Student: The target is dihydrofolate reductase from Bacteroidota, with this sequence: MKIILIAAVAKNRVIGKDNQLIWSLSADLKRFKNLTTGHHILMGRKTFESLGRLLPNRTHLVISKSPELQLPEGHFKFSALEEAIIFCNKIGVEKLFVIGGGQVYRESIDLCDELEITEVEANPEGDTFFPEINLDIWKETHRESFPQDEKNEFAYSFVNYKKK

The starting design is a minibinder of 71 residues: QKELGITDDELEDIVIHMYFNGLSGFFSEEVLNITQEDFNKIKKIFKAAFPDSVEALERLYKYLKEKYANQ

How does it sit on the enzyme?

Tutor: All the structures and outcomes here are a model's predictions, and real binding may differ. The binder's first helix supplies most of the interface. Its Val15, Ile16, Tyr19 and Phe20 lie against a largely nonpolar surface that includes the target's Leu29, Phe32, Leu51 and Leu55. On the same helix, Asp9 and Asp13 form salt bridges with target Lys33, and Glu12 forms one with target Arg58. The binder's N-terminus and second helix meet the target around Ser50 to Arg53, while binder Ala48, Ala49 and Phe50 touch target Lys151, Ser26 and Leu29, respectively. This design is our first reference, and any mutant that improves on the reference replaces it.

Student: What does glutamate in place of the binder's Asp13 do?

Tutor: It is expected to hurt. The longer side chain keeps the salt bridge to target Lys33 and also rests against it, but binder Gln1 stops packing against target Arg53. That distant loss may contribute, though the local contacts don't explain the result.

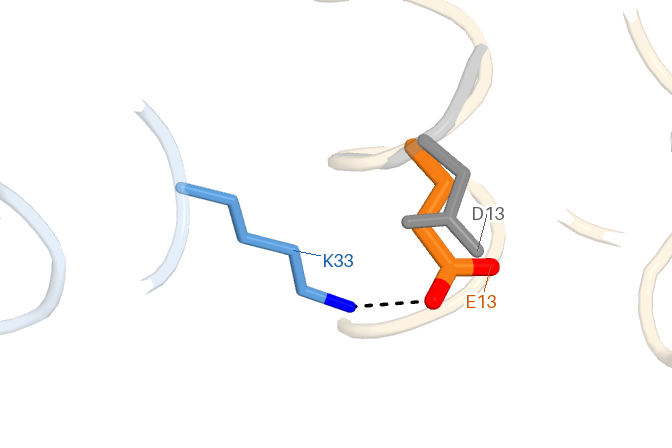
Glutamate in place of Asp13 beside target Lys33, with the old side chain gray, the new one orange and the target's residues blue. These views use one predicted model apiece and draw its polar contacts as dashes; the discussion ignores those that don't recur across predictions.

Student: And leucine in place of Phe20, together with methionine in place of Ala49?

Tutor: By the model, this mutant is far less likely to bind. In the reference, Phe20 lies against target Leu29 and Phe32, and Ala49, in the fourth helix, touches target Ser26. The mutant cannot be placed reliably. Lost aromatic packing or added bulk could each be responsible.

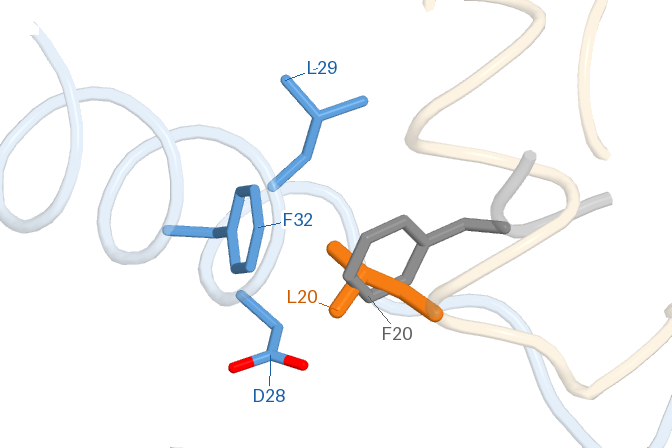
Leucine in place of Phe20, near target Asp28, Leu29 and Phe32.

Student: What about arginine in place of Ala49?

Tutor: That is expected to hurt badly. Alanine sits against target Ser26, whereas with arginine the binder has no dependable position. A spot that suits a methyl group may lack room for a long, charged side chain.

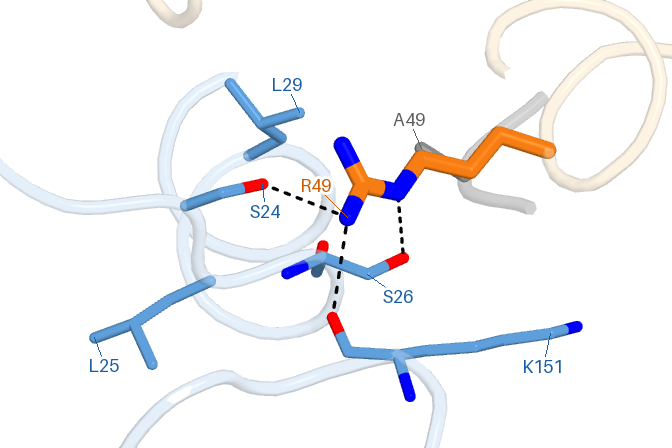
Arginine in place of Ala49, with target Ser26, Leu29 and Lys151.

Student: Leucine in place of Phe50?

Tutor: The model makes binding less likely. Phe50 reaches from a binder loop to target Leu29, and with leucine the arrangement of the complex becomes uncertain. Both residues are hydrophobic, so the ring's size or flat shape probably matters.

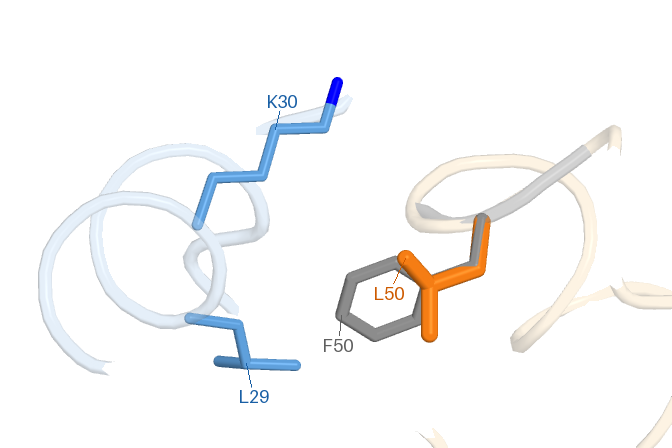
Leucine in place of Phe50, overlaid on the reference pose beside target Leu29 and Lys30.

Student: Suppose leucine in place of Phe50 comes with glutamate in place of Val15.

Tutor: The pair is expected to hurt. Val15 normally nestles against target Arg53 and Leu55, and Phe50 against target Leu29, but this mutant has no clear docking position. Since the leucine is unfavorable alone, we learn little about the glutamate.

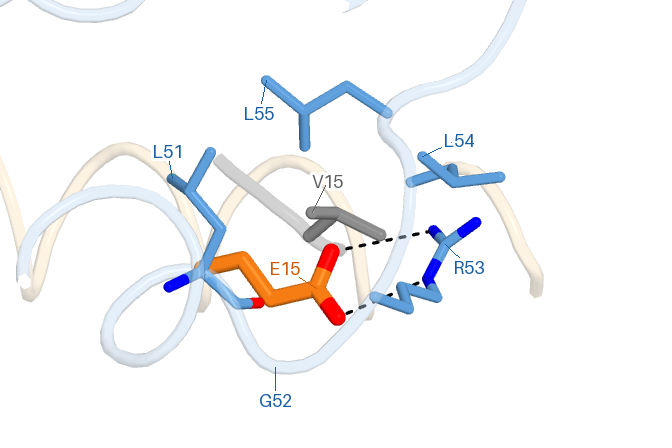
Glutamate in place of Val15, beside the target stretch from Leu51 to Leu55.

Student: How about alanine in place of Asp13, plus methionine in place of Val15?

Tutor: Binding becomes much less likely, by the model. Alanine cannot make aspartate's salt bridge to target Lys33, and methionine is longer than the valine that fits against target Arg53 and Leu55. No trustworthy complex emerges, and this mutant cannot separate the two effects.

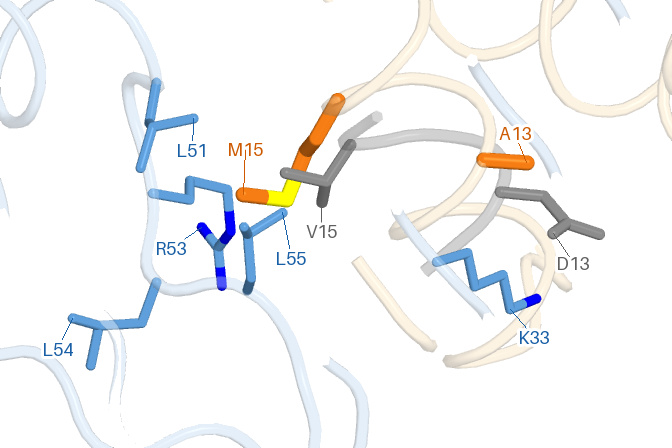
Methionine in place of Val15 and alanine in place of Asp13, with target Lys33, Arg53 and Leu55.

Student: What happens with phenylalanine in place of Tyr19?

Tutor: It is expected to help, and this mutant becomes the reference. Either ring lies against target Thr47, Ser50 and Leu51, so the contacts alone don't explain the gain. Tyrosine's hydroxyl has no predicted hydrogen bond to the target, and removing it may spare the cost of burying an unpaired polar group.

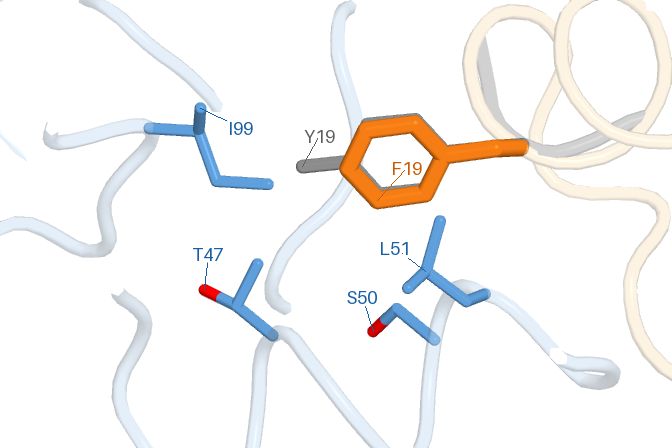
Phenylalanine in place of Tyr19, among target Thr47, Ser50, Leu51 and Ile99.

Student: On that reference, what does methionine in place of Val15 do alone?

Tutor: It is expected to hurt a great deal. Valine's fit against target Arg53 and Leu55 gives way to an uncertain placement, even with binder Asp13 present. Being hydrophobic is apparently insufficient here, and the site may need a compact shape.

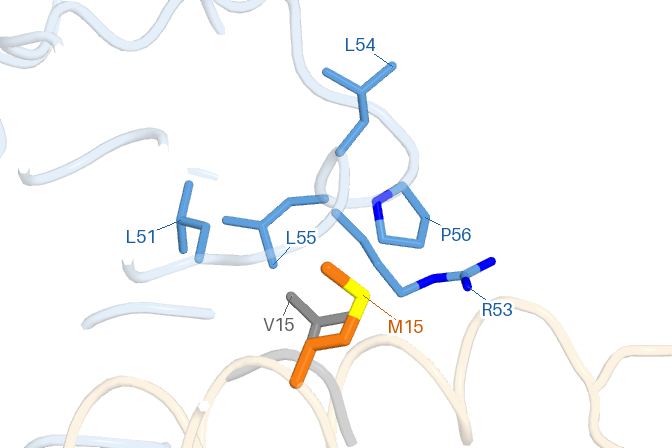
Methionine in place of Val15, near target Arg53, Leu55 and Pro56.

Student: And tyrosine in place of Asp13?

Tutor: This mutant is far less likely to bind, according to the model, which finds no convincing way to seat it. A bulky, neutral ring replaces the charge that pairs with target Lys33, so the lost salt bridge, the extra size or both may be at fault.

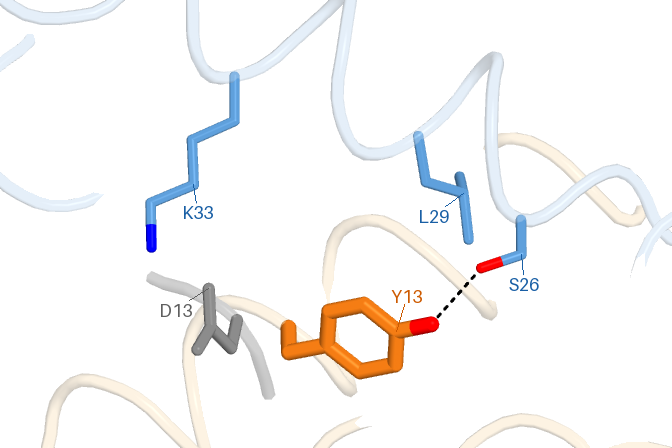
Tyrosine in place of Asp13, with target Ser26, Leu29 and Lys33.

Student: What about valine in place of Ile16?

Tutor: That is expected to hurt severely. Ile16 sits in the middle of the interface, touching target Leu29, Phe32, Lys33 and Leu55. Valine is only one carbon smaller, yet the binder loses its well-defined position. That carbon plausibly fills space between the target's helix and the facing loop.

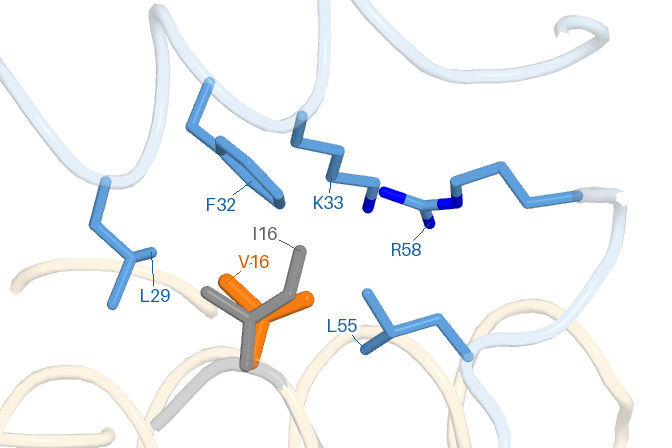
Valine in place of Ile16, among target Leu29, Phe32, Lys33 and Leu55.

Student: And aspartate in place of Val15, combined with tyrosine in place of Ile16?

Tutor: Together they make binding far less likely in the model. Both original residues touch target Leu55, and the mutant has no reliable fit. A charge beside that leucine and a large ring in isoleucine's space could each be disruptive.

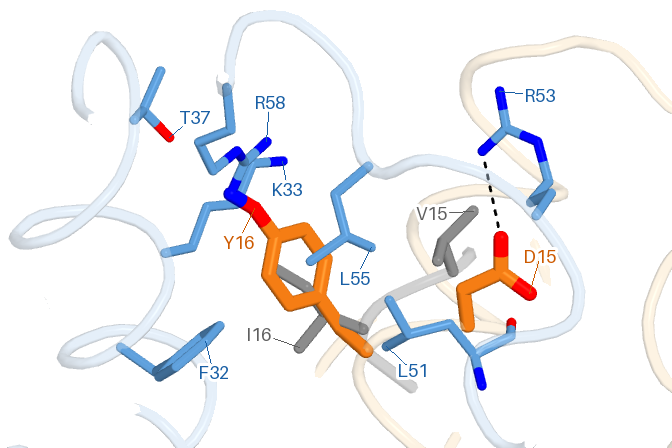
Tyrosine in place of Ile16 and aspartate in place of Val15, with target Phe32, Lys33, Arg53 and Leu55.

Student: How does alanine in place of Val15 fare?

Tutor: It is expected to hurt greatly. Alanine still touches target Arg53 but no longer reaches target Leu55. Taken with the methionine result, this suggests a narrow size range: enough side chain to meet the leucine, without crowding the loop.

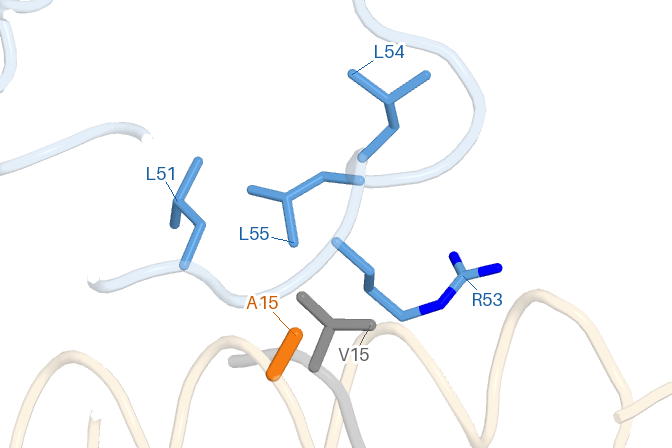
Alanine in place of Val15, beside target Arg53 and Leu55.

Student: Tyrosine in place of Phe20?

Tutor: The model rates it much less likely to bind. In the current reference, Phe20 is tucked against target Leu21, Leu29 and Phe32, while the mutant's position is unresolved. The added hydroxyl may fit poorly among those nonpolar side chains.

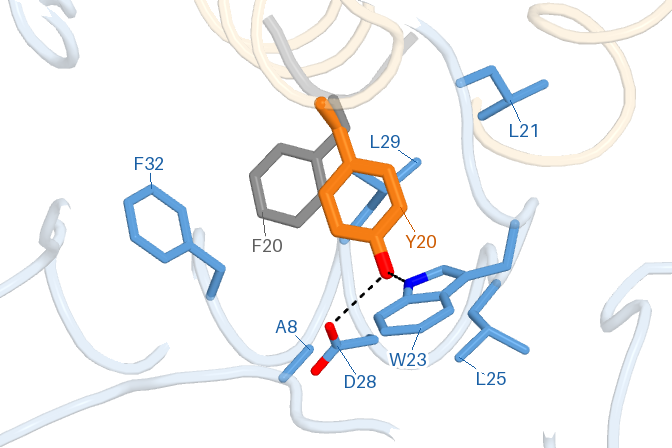
Tyrosine in place of Phe20, with target Leu21, Asp28, Leu29 and Phe32.

Student: What does serine in place of Glu12 do?

Tutor: It is expected to help greatly, and it joins Phe19 in the reference. Glutamate lies against target Lys33, Pro56 and Arg58, with a hydrogen bond to target Thr37 and a salt bridge to the arginine. Serine just touches the proline and hydrogen-bonds to the arginine, while binder Asp13 gains packing against target Lys33. Perhaps the smaller residue lets the helix settle more comfortably. A salt bridge does not always repay the cost of fitting a long, charged side chain into an interface.

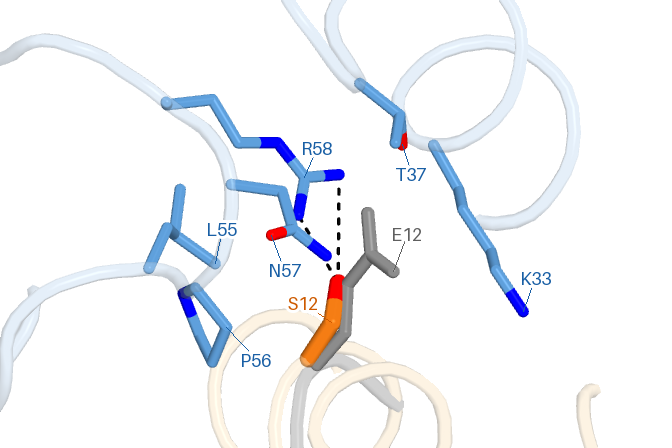
Serine in place of Glu12, near target Lys33, Thr37, Pro56 and Arg58.

Student: With Ser12 present, what about glutamate in place of Asp13?

Tutor: The predicted chance of binding is about the same, so Asp13 stays. Either acid rests against target Lys33 and pairs with its charge. Binder Phe50 gains contact with target Lys30, while Ser12 loses contact with target Pro56. This mutation is unfavorable in the starting design, so its effect seems to depend on the surrounding sequence.

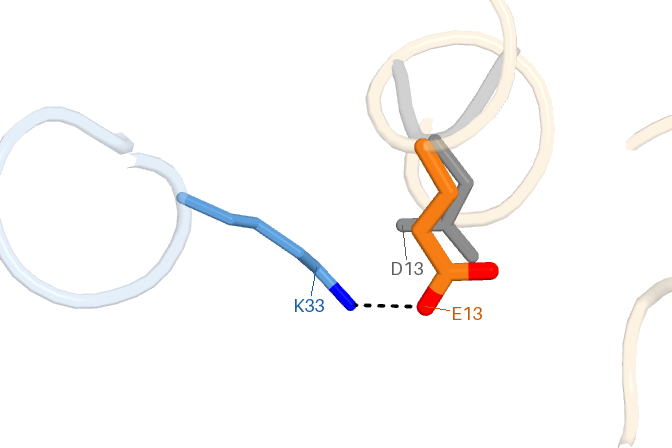
Glutamate in place of Asp13, next to target Lys33.

Student: And methionine in place of Gln1, along with lysine in place of Ala48?

Tutor: This mutant is more likely to bind, by the model, and both mutations enter the reference. At the N-terminus, methionine keeps glutamine's packing against target Arg53 but gives up the hydrogen bond. In the fourth helix, lysine keeps alanine's contact with target Lys151 and adds a hydrogen bond to the backbone of target Glu150. That bond is a plausible benefit, but neither mutation is seen alone, so the credit belongs to the pair.

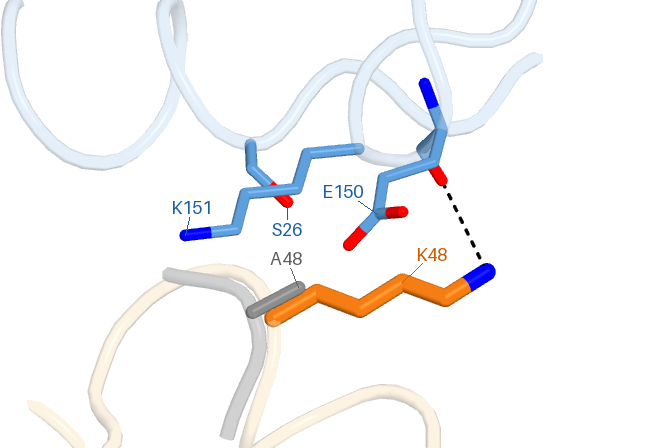
Lysine in place of Ala48, with target Ser26, Glu150 and Lys151.

Student: What about threonine in place of Val15, with lysine in place of Asn70?

Tutor: They are expected to make little difference, and neither is kept. Threonine touches target Arg53 and Leu55 as valine does, and its similar branched shape supports the idea that geometry matters here. Binder position 70, in the fifth helix, has no lasting contact with the target either way.

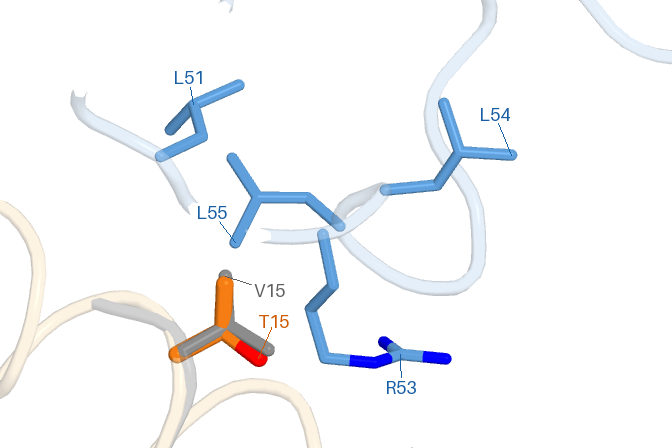
Threonine in place of Val15, beside target Arg53 and Leu55.

Student: Tryptophan in place of Phe20?

Tutor: That is expected to hurt. Tryptophan stays against target Leu29 and Phe32 and adds a hydrogen bond to target Asp28, but it loses phenylalanine's contact with target Leu21. The new bond apparently fails to make up for the altered fit of the larger ring.

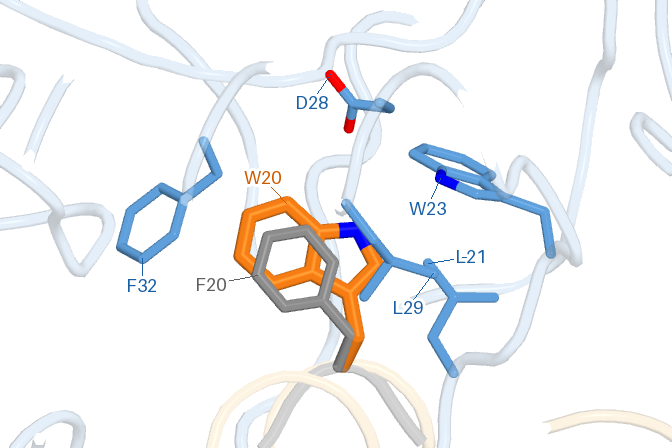
Tryptophan in place of Phe20, among target Leu21, Asp28, Leu29 and Phe32.

Student: And alanine in place of the binder's Ser24?

Tutor: Binding is about as likely as before, by the model, so serine remains. Both residues touch target Ser50 from the second helix. Serine's starting hydrogen bond to that residue's backbone is already absent in the reference, which may be why its hydroxyl is dispensable.

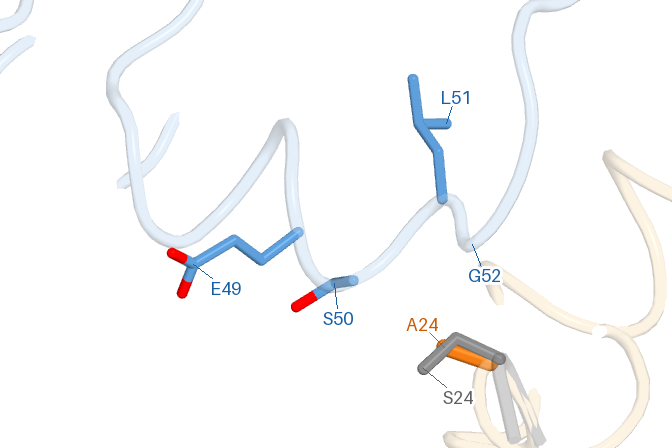
Alanine in place of binder Ser24, beside the target stretch from Glu49 to Gly52.

Student: Which design comes out best overall?

Tutor: The one with methionine in place of Gln1, serine in place of Glu12, phenylalanine in place of Tyr19 and lysine in place of Ala48. By the model, it is far more likely to bind than the start, and its interface is predicted with confidence. Its sequence is: MKELGITDDELSDIVIHMFFNGLSGFFSEEVLNITQEDFNKIKKIFKKAFPDSVEALERLYKYLKEKYANQ

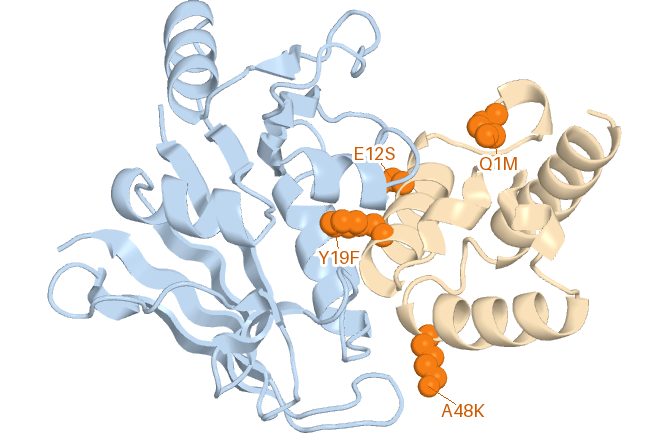
The whole final complex, with the target pale blue, the binder pale orange and the side chains that differ from the start as orange spheres.

Student: So what does this target want from a binder?

Tutor: The predictions favor a helix with a closely fitted hydrophobic face. That means isoleucine at binder position 16, between target Leu29, Phe32 and Leu55, and phenylalanines at 19 and 20, the first against target Thr47, Ser50 and Leu51, the second against target Leu21, Leu29 and Phe32. Position 15 suits a compact, branched residue that reaches target Leu55: valine, or apparently threonine.

Around that face, they favor a small serine at binder position 12 for target Arg58, an acid at 13 for target Lys33, alanine at 49 and phenylalanine at 50, with Met1 and Lys48 helpful as a pair. Position 24 accepts serine or alanine. They argue against shrinking or lengthening Val15, shortening Ile16, adding a hydroxyl to either central ring or enlarging Phe20, and against tyrosine at 13, arginine at 49 or leucine at 50. On this surface, predicted binding seems to depend more on a good fit than on an extra polar contact.